The target is a GNAT family N-acetyltransferase from Pelagibius.

Target sequence: MTPVEVRNASPCDVALLAALQTACYASDGQPELPEVSFVGQAWSARSWAEVLAMPGSFAFVAAAGESPVGFFLGQVLFEDCELLSLGVLPARRRSGLGRRLLEQGTSMAVQQGANRIQLEVAENNLGAQRFYHSQGFALIGRRAGYYHVPGHASGGPAVDALILERHLMPG

Starting minibinder: NIFFLANPWMLQIIKRLLRKFKRYLKKLEKEDGEESKKAKRALRKYIKILKKIVERIKAELEREAKN

Backbone model:
Amino acid sequence: MTPVEVRNASPCDVALLAALQTACYASDGQPELPEVSFVGQAWSARSWAEVLAMPGSFAFVAAAGESPVGFFLGQVLFEDCELLSLGVLPARRRSGLGRRLLEQGTSMAVQQGANRIQLEVAENNLGAQRFYHSQGFALIGRRAGYYHVPGHASGGPAVDALILERHLMPG
Amino acid sequence: NIFFLANPWMLQIIKRLLRKFKRYLKKLEKEDGEESKKAKRALRKYIKILKKIVERIKAELEREAKN
Repeated sequence: MTPVEVRNASPCDVALLAALQTACYASDGQPELPEVSFVGQAWSARSWAEVLAMPGSFAFVAAAGESPVGFFLGQVLFEDCELLSLGVLPARRRSGLGRRLLEQGTSMAVQQGANRIQLEVAENNLGAQRFYHSQGFALIGRRAGYYHVPGHASGGPAVDALILERHLMPG
Repeated sequence: NIFFLANPWMLQIIKRLLRKFKRYLKKLEKEDGEESKKAKRALRKYIKILKKIVERIKAELEREAKN
């Protein structure tokens, strides 16, 4: 079994990150959890480049040999880190890779001065909610009507975003 | 399963960053000093950039909705 290595991503990786995020999103159409419902889109390489150009942004790529299998994207401003995106391909989801990526992400956030990390997750994404709760995140808020496609005539069903937070340090 | 709707629409991610940058700019409005002035200038620069990205993404989404 080829070990998974995690490395820093750079602007040269934006196409890889976009493709990996797309593969993670496409794989979620066949969830192992019974209640997964997805409303979202992978980002373009341009959007990845724009976010990575923001101050305090950082990303990791996880790979088994030459095969990318996961990623982490965070952004630190002052004491606040945002977990903007985290993905693991299905074949690696039971291997602890998500936990490993999150640990490296929170370590980098602390190194950049953050003392807390926040994220948003869809209210119907029970698997992600269980994962983040197991990692010490707590619910701190909710944004109504967060996930929907602009232009739907009726406003279609909207899914709220749950805002989760974990304190970092004094580790 | 970890990467589900924890990756909201790009527009919402950019808006979230914009809100955070604006919040810190507001916190610094009452502070004086060269470090504070330098930080405020940087925040204003990136707020302007984030606003442009928001408008671009809105236009892209509206074009897609018409198709």

All structures and outcomes here come from computer predictions, not laboratory measurements.

What does p.Leu5Ile/p.Asn7Ser/p.Tyr24Arg/p.Arg56Trp do? Leu5 and Asn7, in the binder's opening loop, make little contact. Tyr24, in its first helix, rests against target Leu77 and Phe78 and hydrogen-bonds to Asp80. Arg56, in its second, pairs with target Glu50.

Result: Computed binding drops sharply, and the mutant cannot be placed reliably. No single mutation can be blamed, and the starting design remains the running best.

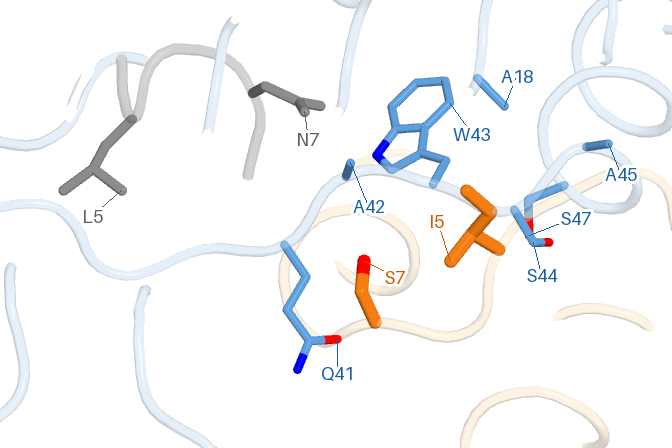
p.Leu5Ile/p.Asn7Ser on the earlier pose near target Gln41 and Trp43, with old side chains gray, new ones orange and target residues blue. Here and below, any dashes link polar atoms that lie close in one sampled model; the discussion ignores those that don't recur across predictions.

How does p.Phe4Met/p.Arg19Glu/p.Tyr24Leu/p.Leu43Ile fare? Binder Phe4 touches target Asp28, Arg19 lies beside the like-charged target Arg143, and Tyr24 and Leu43 both meet target Leu77.

Result: It ranks far worse, again without a trustworthy placement. Any benefit from reversing the charge near Arg143 is hidden.

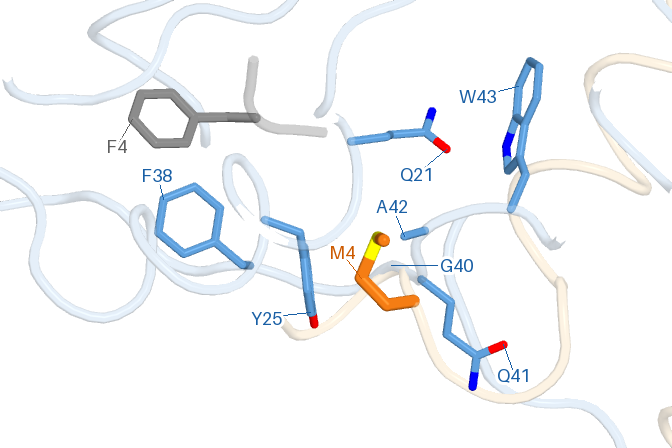
p.Phe4Met on the earlier pose, near target Gln21, Tyr25 and Phe38.

What about p.Ile2Tyr/p.Leu5Ile/p.Asn7Leu/p.Leu50Phe? The three loop residues have little hold on the target, while binder Leu50 leans on target Met54.

Result: The mutations are predicted to weaken binding. Tyr2, Ile5 and Leu7 reach target Pro31, Tyr25 and Tyr147, respectively, and Phe50 keeps Met54. But binder Lys20 loses a hydrogen bond to the target's Gln75 backbone and binder Tyr46 leaves Met54, which may outweigh the gains.

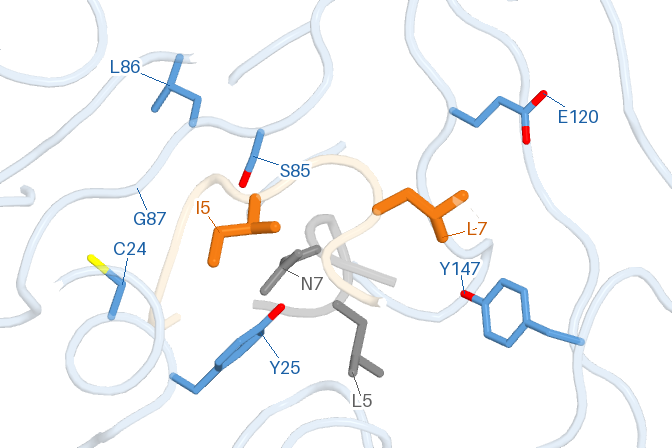
p.Leu5Ile/p.Asn7Leu near target Tyr25 and Tyr147, with the old binder overlaid on the new pose.

What happens with p.Phe3Ala/p.Pro8Ile/p.Gln12Phe/p.Phe21Tyr? Binder Phe3 contacts target Leu86, and Pro8 grazes Trp43. In the first helix, Gln12 meets target Tyr146, and Phe21 meets Pro55 and Leu77.

Result: Computed binding goes down. The binder moves, with Ile8 finding target Val149, Phe12 finding Arg143 and Tyr21 hydrogen-bonding to Gln75. Ala3 gives up Leu86, and Lys20 again loses its bond to the Gln75 backbone, so the new contacts seem a poor trade.

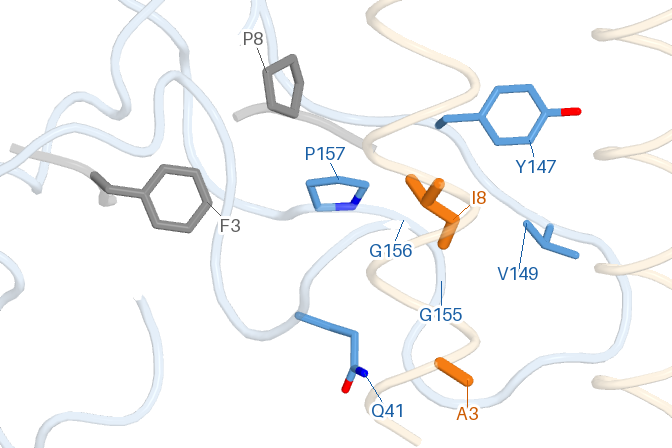
p.Pro8Ile/p.Phe3Ala near target Gln41 and Val149, with the old binder overlaid on the new pose.

What does p.Lys20Leu do alone? From the first helix, Lys20 hydrogen-bonds to the target's Gln75 side chain and the backbones of Gln75 and Asp80, and forms a salt bridge with Glu82.

Result: This mutant is expected to be a weaker binder. Leu20 still touches target Leu77, Asp80 and Glu82, but makes no polar bonds. The site probably needs a hydrogen-bond donor among its oxygen atoms.

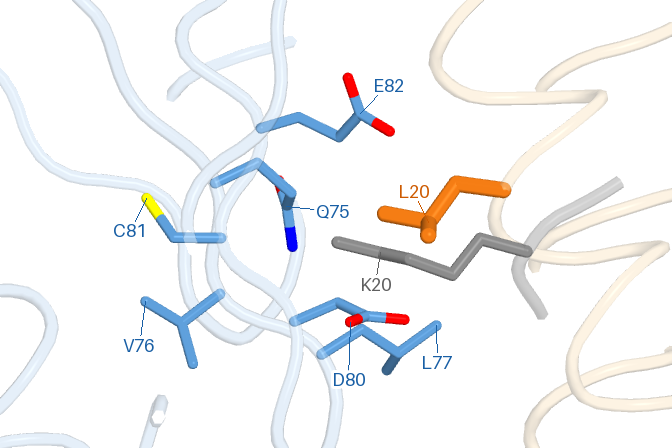
p.Lys20Leu beside target Gln75, Leu77, Asp80 and Glu82.

How does p.Phe3Lys/p.Ile13Val/p.Arg16Leu/p.Arg19Leu compare? Binder Phe3 touches target Leu86, Ile13 sits against Trp43 and Leu84, Arg16 forms salt bridges with Glu82 and Glu120, and Arg19 neighbors Arg143.

Result: The set is predicted to destabilize the complex greatly. Val13 keeps its partners, but Lys3 disengages, Leu19 only brushes Arg143, and Lys20 loses its bonds to Gln75 as the binder repositions. Leu16 puts hydrocarbon against target Glu82, plausibly part of the cost.

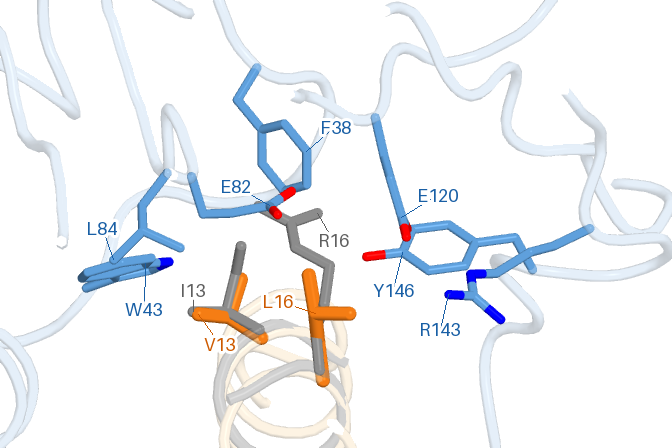
p.Arg16Leu/p.Ile13Val among target Trp43, Glu82, Leu84 and Glu120.

And p.Arg19Leu/p.Lys20Arg/p.Arg23Met/p.Ile53Phe? Binder Arg19 faces target Arg143, Lys20 bonds to Gln75, Asp80 and Glu82, Arg23 pairs with Asp80, and Ile53 touches Glu50.

Result: It ranks worse. Arg20 reproduces the lysine's bonds and Phe53 adds target Ser47, but Leu19 and Met23 largely let go. Losing the salt bridge to Asp80 may contribute.

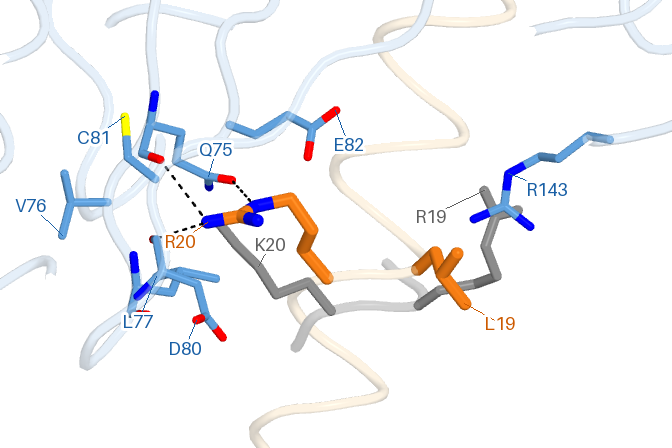
p.Lys20Arg/p.Arg19Leu near target Gln75, Asp80, Glu82 and Arg143.

What follows from p.Tyr24Leu/p.Leu50Phe/p.Ile53Leu/p.Ala65Pro? Binder Tyr24 covers target Leu77, Phe78 and Asp80. Along the second helix, Leu50, Ile53 and, faintly, Ala65 meet target Met54, Glu50 and Pro150.

Result: Predicted binding falls steeply, leaving no dependable model of the complex. Removing Tyr24 is a recurring suspect, though proline could also disturb the helix.

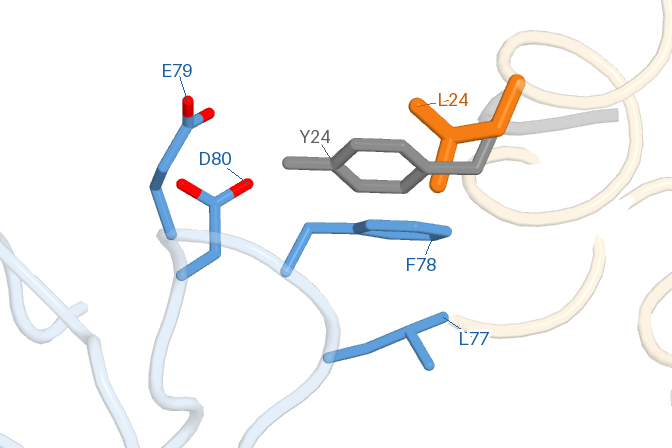
p.Tyr24Leu beside target Leu77, Phe78 and Asp80.

Where does p.Phe3Tyr/p.Asn7Asp/p.Lys20Asn/p.Leu50Val land? Binder Phe3 contacts target Leu86, Asn7 skims the area around Trp43, Lys20 bonds to Gln75, Asp80 and Glu82, and Leu50 meets Met54.

Result: Computed binding goes down. The binder settles differently, with Tyr3 hydrogen-bonding to the target's Tyr25 backbone, Asp7 free and Val50 still on Met54. Asn20 is polar but apparently too short to reach the lysine's partners properly.

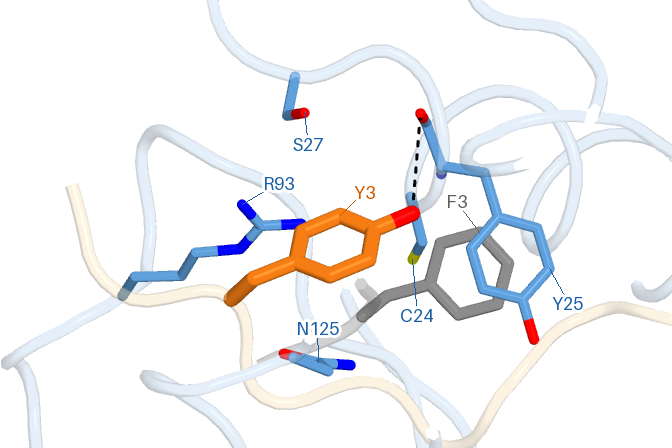
p.Phe3Tyr near target Tyr25 and Arg93, with the old binder overlaid on the new pose.

What does p.Met10Phe do alone? Met10, at the start of the binder's first helix, lies against target Trp43 and Ser47.

Result: The mutation is predicted to strengthen binding, and this mutant becomes the running best. Phe10 keeps both contacts and also reaches target Val51. A broad, rigid ring probably fills this largely hydrophobic patch better than flexible methionine.

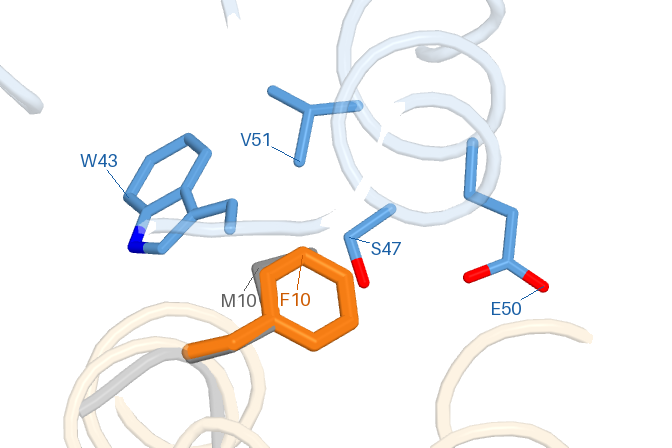
p.Met10Phe beside target Trp43, Ser47 and Val51.

With Phe10 carried forward, what does p.Tyr24Leu/p.Tyr46His/p.Ile49Val/p.Ile53Pro do? Binder Tyr24 hydrogen-bonds to target Asp80. In the second helix, Tyr46 covers target Met54 and Pro55, Ile49 brushes Met54, and Ile53 meets Glu50.

Result: It ranks far worse. Leu24 keeps Leu77 and Phe78 but loses Asp80, His46 and Val49 leave Met54, and Lys20 releases Gln75 as the binder shifts. Pro53 still touches Glu50 but may strain the helix.

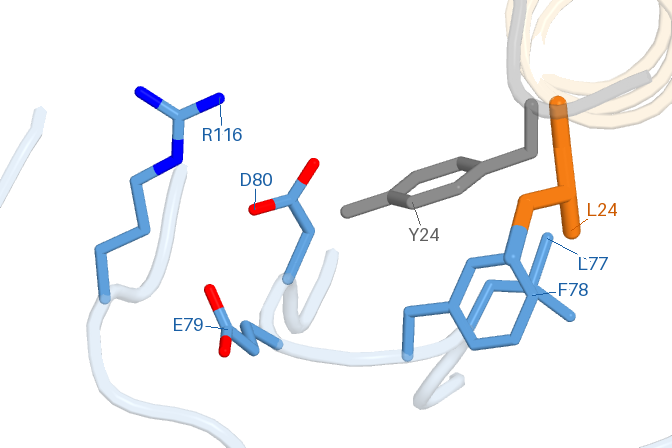
p.Tyr24Leu near target Leu77, Phe78, Asp80 and Arg116.

How about p.Leu5Phe/p.Arg19Leu/p.Leu43Val/p.Arg56Leu? Binder Leu5 has no lasting partner, and Leu43 touches target Leu77. Arg19 now forms a salt bridge with target Glu120, as Arg56 does with Glu50.

Result: This is expected to be a much weaker binder, and its position is uncertain. The arginines may be useful despite nearby positive charges on the target, but neither is tested alone.

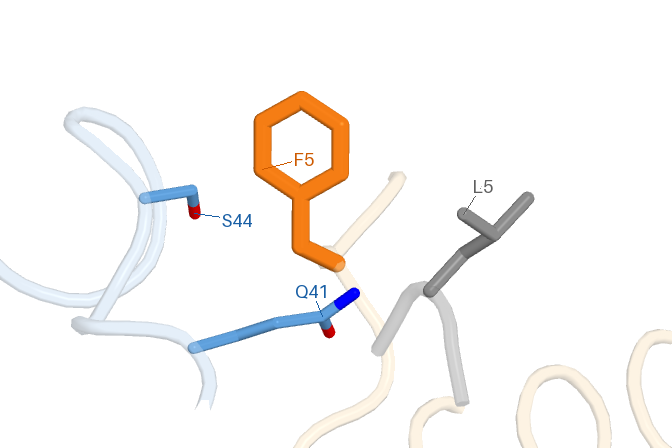
p.Leu5Phe on the earlier pose, near target Gln41 and Ser44.

What does p.Tyr24Val do alone? The binder's tyrosine lies across target Leu77 and Phe78 and hydrogen-bonds to Asp80.

Result: The change is predicted to destabilize the complex. Val24 keeps the hydrophobic partners but not Asp80. Binder Arg23 also loses Asp80, and Leu43 loses Leu77. Tyrosine's reach and hydroxyl seem to organize this corner, consistent with the earlier leucine and arginine mutants.

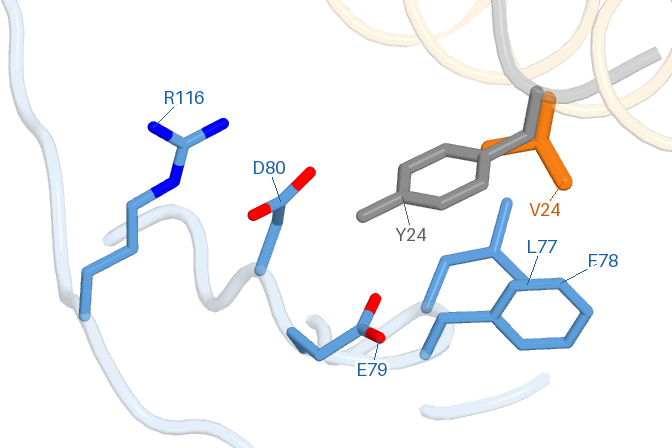
p.Tyr24Val beside target Leu77, Phe78 and Asp80.

What comes of p.Ala6Gly/p.Gln12Tyr/p.Ile13Thr/p.Arg16Gln? Binder Ala6 is unengaged, Gln12 meets target Tyr146, Ile13 rests on Trp43 and Leu84, and Arg16 pairs with Glu82 and Glu120.

Result: Computed binding goes up, making this the running best. Tyr12 hydrogen-bonds to the backbones of target Tyr146 and His148 and touches Tyr147. Thr13 keeps the isoleucine's partners, and Gln16 hydrogen-bonds to Glu82. Gly6 makes little contact but may let the loop settle, as binder Pro8 gains a backbone bond to target Gln41. These gains appear to outweigh the salt bridges lost at binder positions 16 and 20, though no mutation can be credited separately.

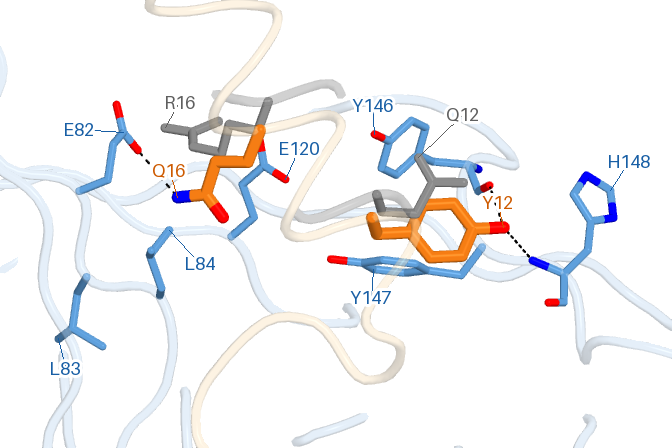
p.Arg16Gln/p.Gln12Tyr among target Glu82, Glu120, Tyr146, Tyr147 and His148.

On that background, what does p.Ile2Leu/p.Lys15Ala/p.Leu43Phe/p.Leu50Phe do? Binder Ile2 is free, Lys15 grazes target Tyr146, Leu43 touches Leu77, and Leu50 touches Met54.

Result: The mutant ranks worse. Phe43 adds target Phe78, and the other replacements keep similar contacts. Elsewhere, binder Asn7 leaves target Tyr147 and Tyr12 loses its bond to Tyr146, so the cost may be indirect.

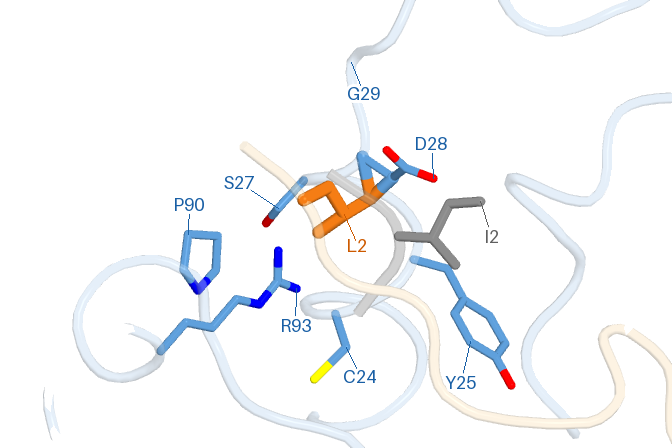
p.Ile2Leu near target Tyr25, Asp28 and Arg93, with the old binder overlaid on the new pose.

What does p.Tyr46Arg do alone? Tyr46, in the binder's second helix, covers target Met54 and Pro55.

Result: Binding is predicted to weaken. Arg46 keeps only Pro55, suggesting that a ring suits this nonpolar surface better than a charged chain. Binder Pro8 and Trp9 also lose contacts, for no evident reason.

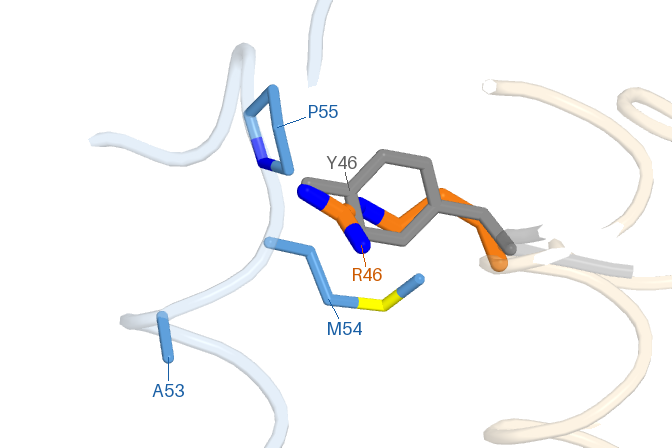
p.Tyr46Arg beside target Ala53, Met54 and Pro55.

The best design overall carries p.Ala6Gly/p.Met10Phe/p.Gln12Tyr/p.Ile13Thr/p.Arg16Gln. It ranks far better than the start, and its interface is modelled with confidence.

Final sequence: NIFFLGNPWFLYTIKQLLRKFKRYLKKLEKEDGEESKKAKRALRKYIKILKKIVERIKAELEREAKN

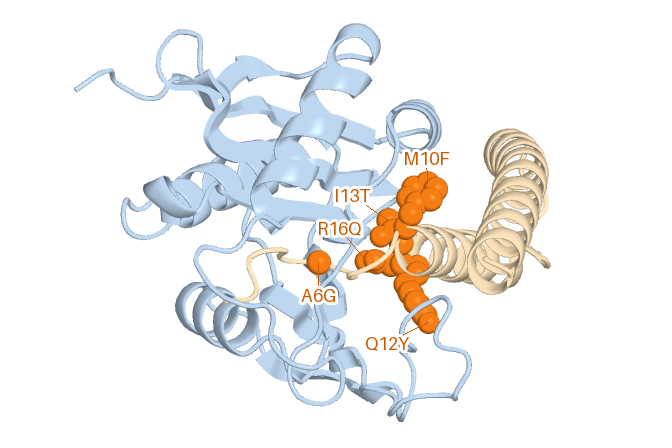
The final complex, with the target pale blue, the binder pale orange and side chains that differ from the start as orange spheres.

The predictions favor a binder anchored along its first helix. Single mutations support phenylalanine at position 10 against target Trp43 and Val51, a long hydrogen-bond donor such as lysine at 20 for Gln75 and Asp80, and tyrosine at 24 for Leu77, Phe78 and Asp80. In the second helix, they support tyrosine at 46 over target Met54 and Pro55.

Binder Gly6, Tyr12, Thr13 and Gln16 are favored as a group, with the tyrosine holding the target's Tyr146 to His148 loop and a neutral polar side chain serving at Glu82. In the final model, the binder's opening loop adds backbone hydrogen bonds, while Leu5 and Trp9 supply hydrophobic contact.

The predictions disfavor leucine at binder position 20, aliphatic residues at 24 and arginine at 46. More tentatively, they argue against prolines in the second helix and against replacing Arg19, Arg23 or Arg56. Extra contacts are a poor bargain when they come at the expense of the existing hydrogen bonds.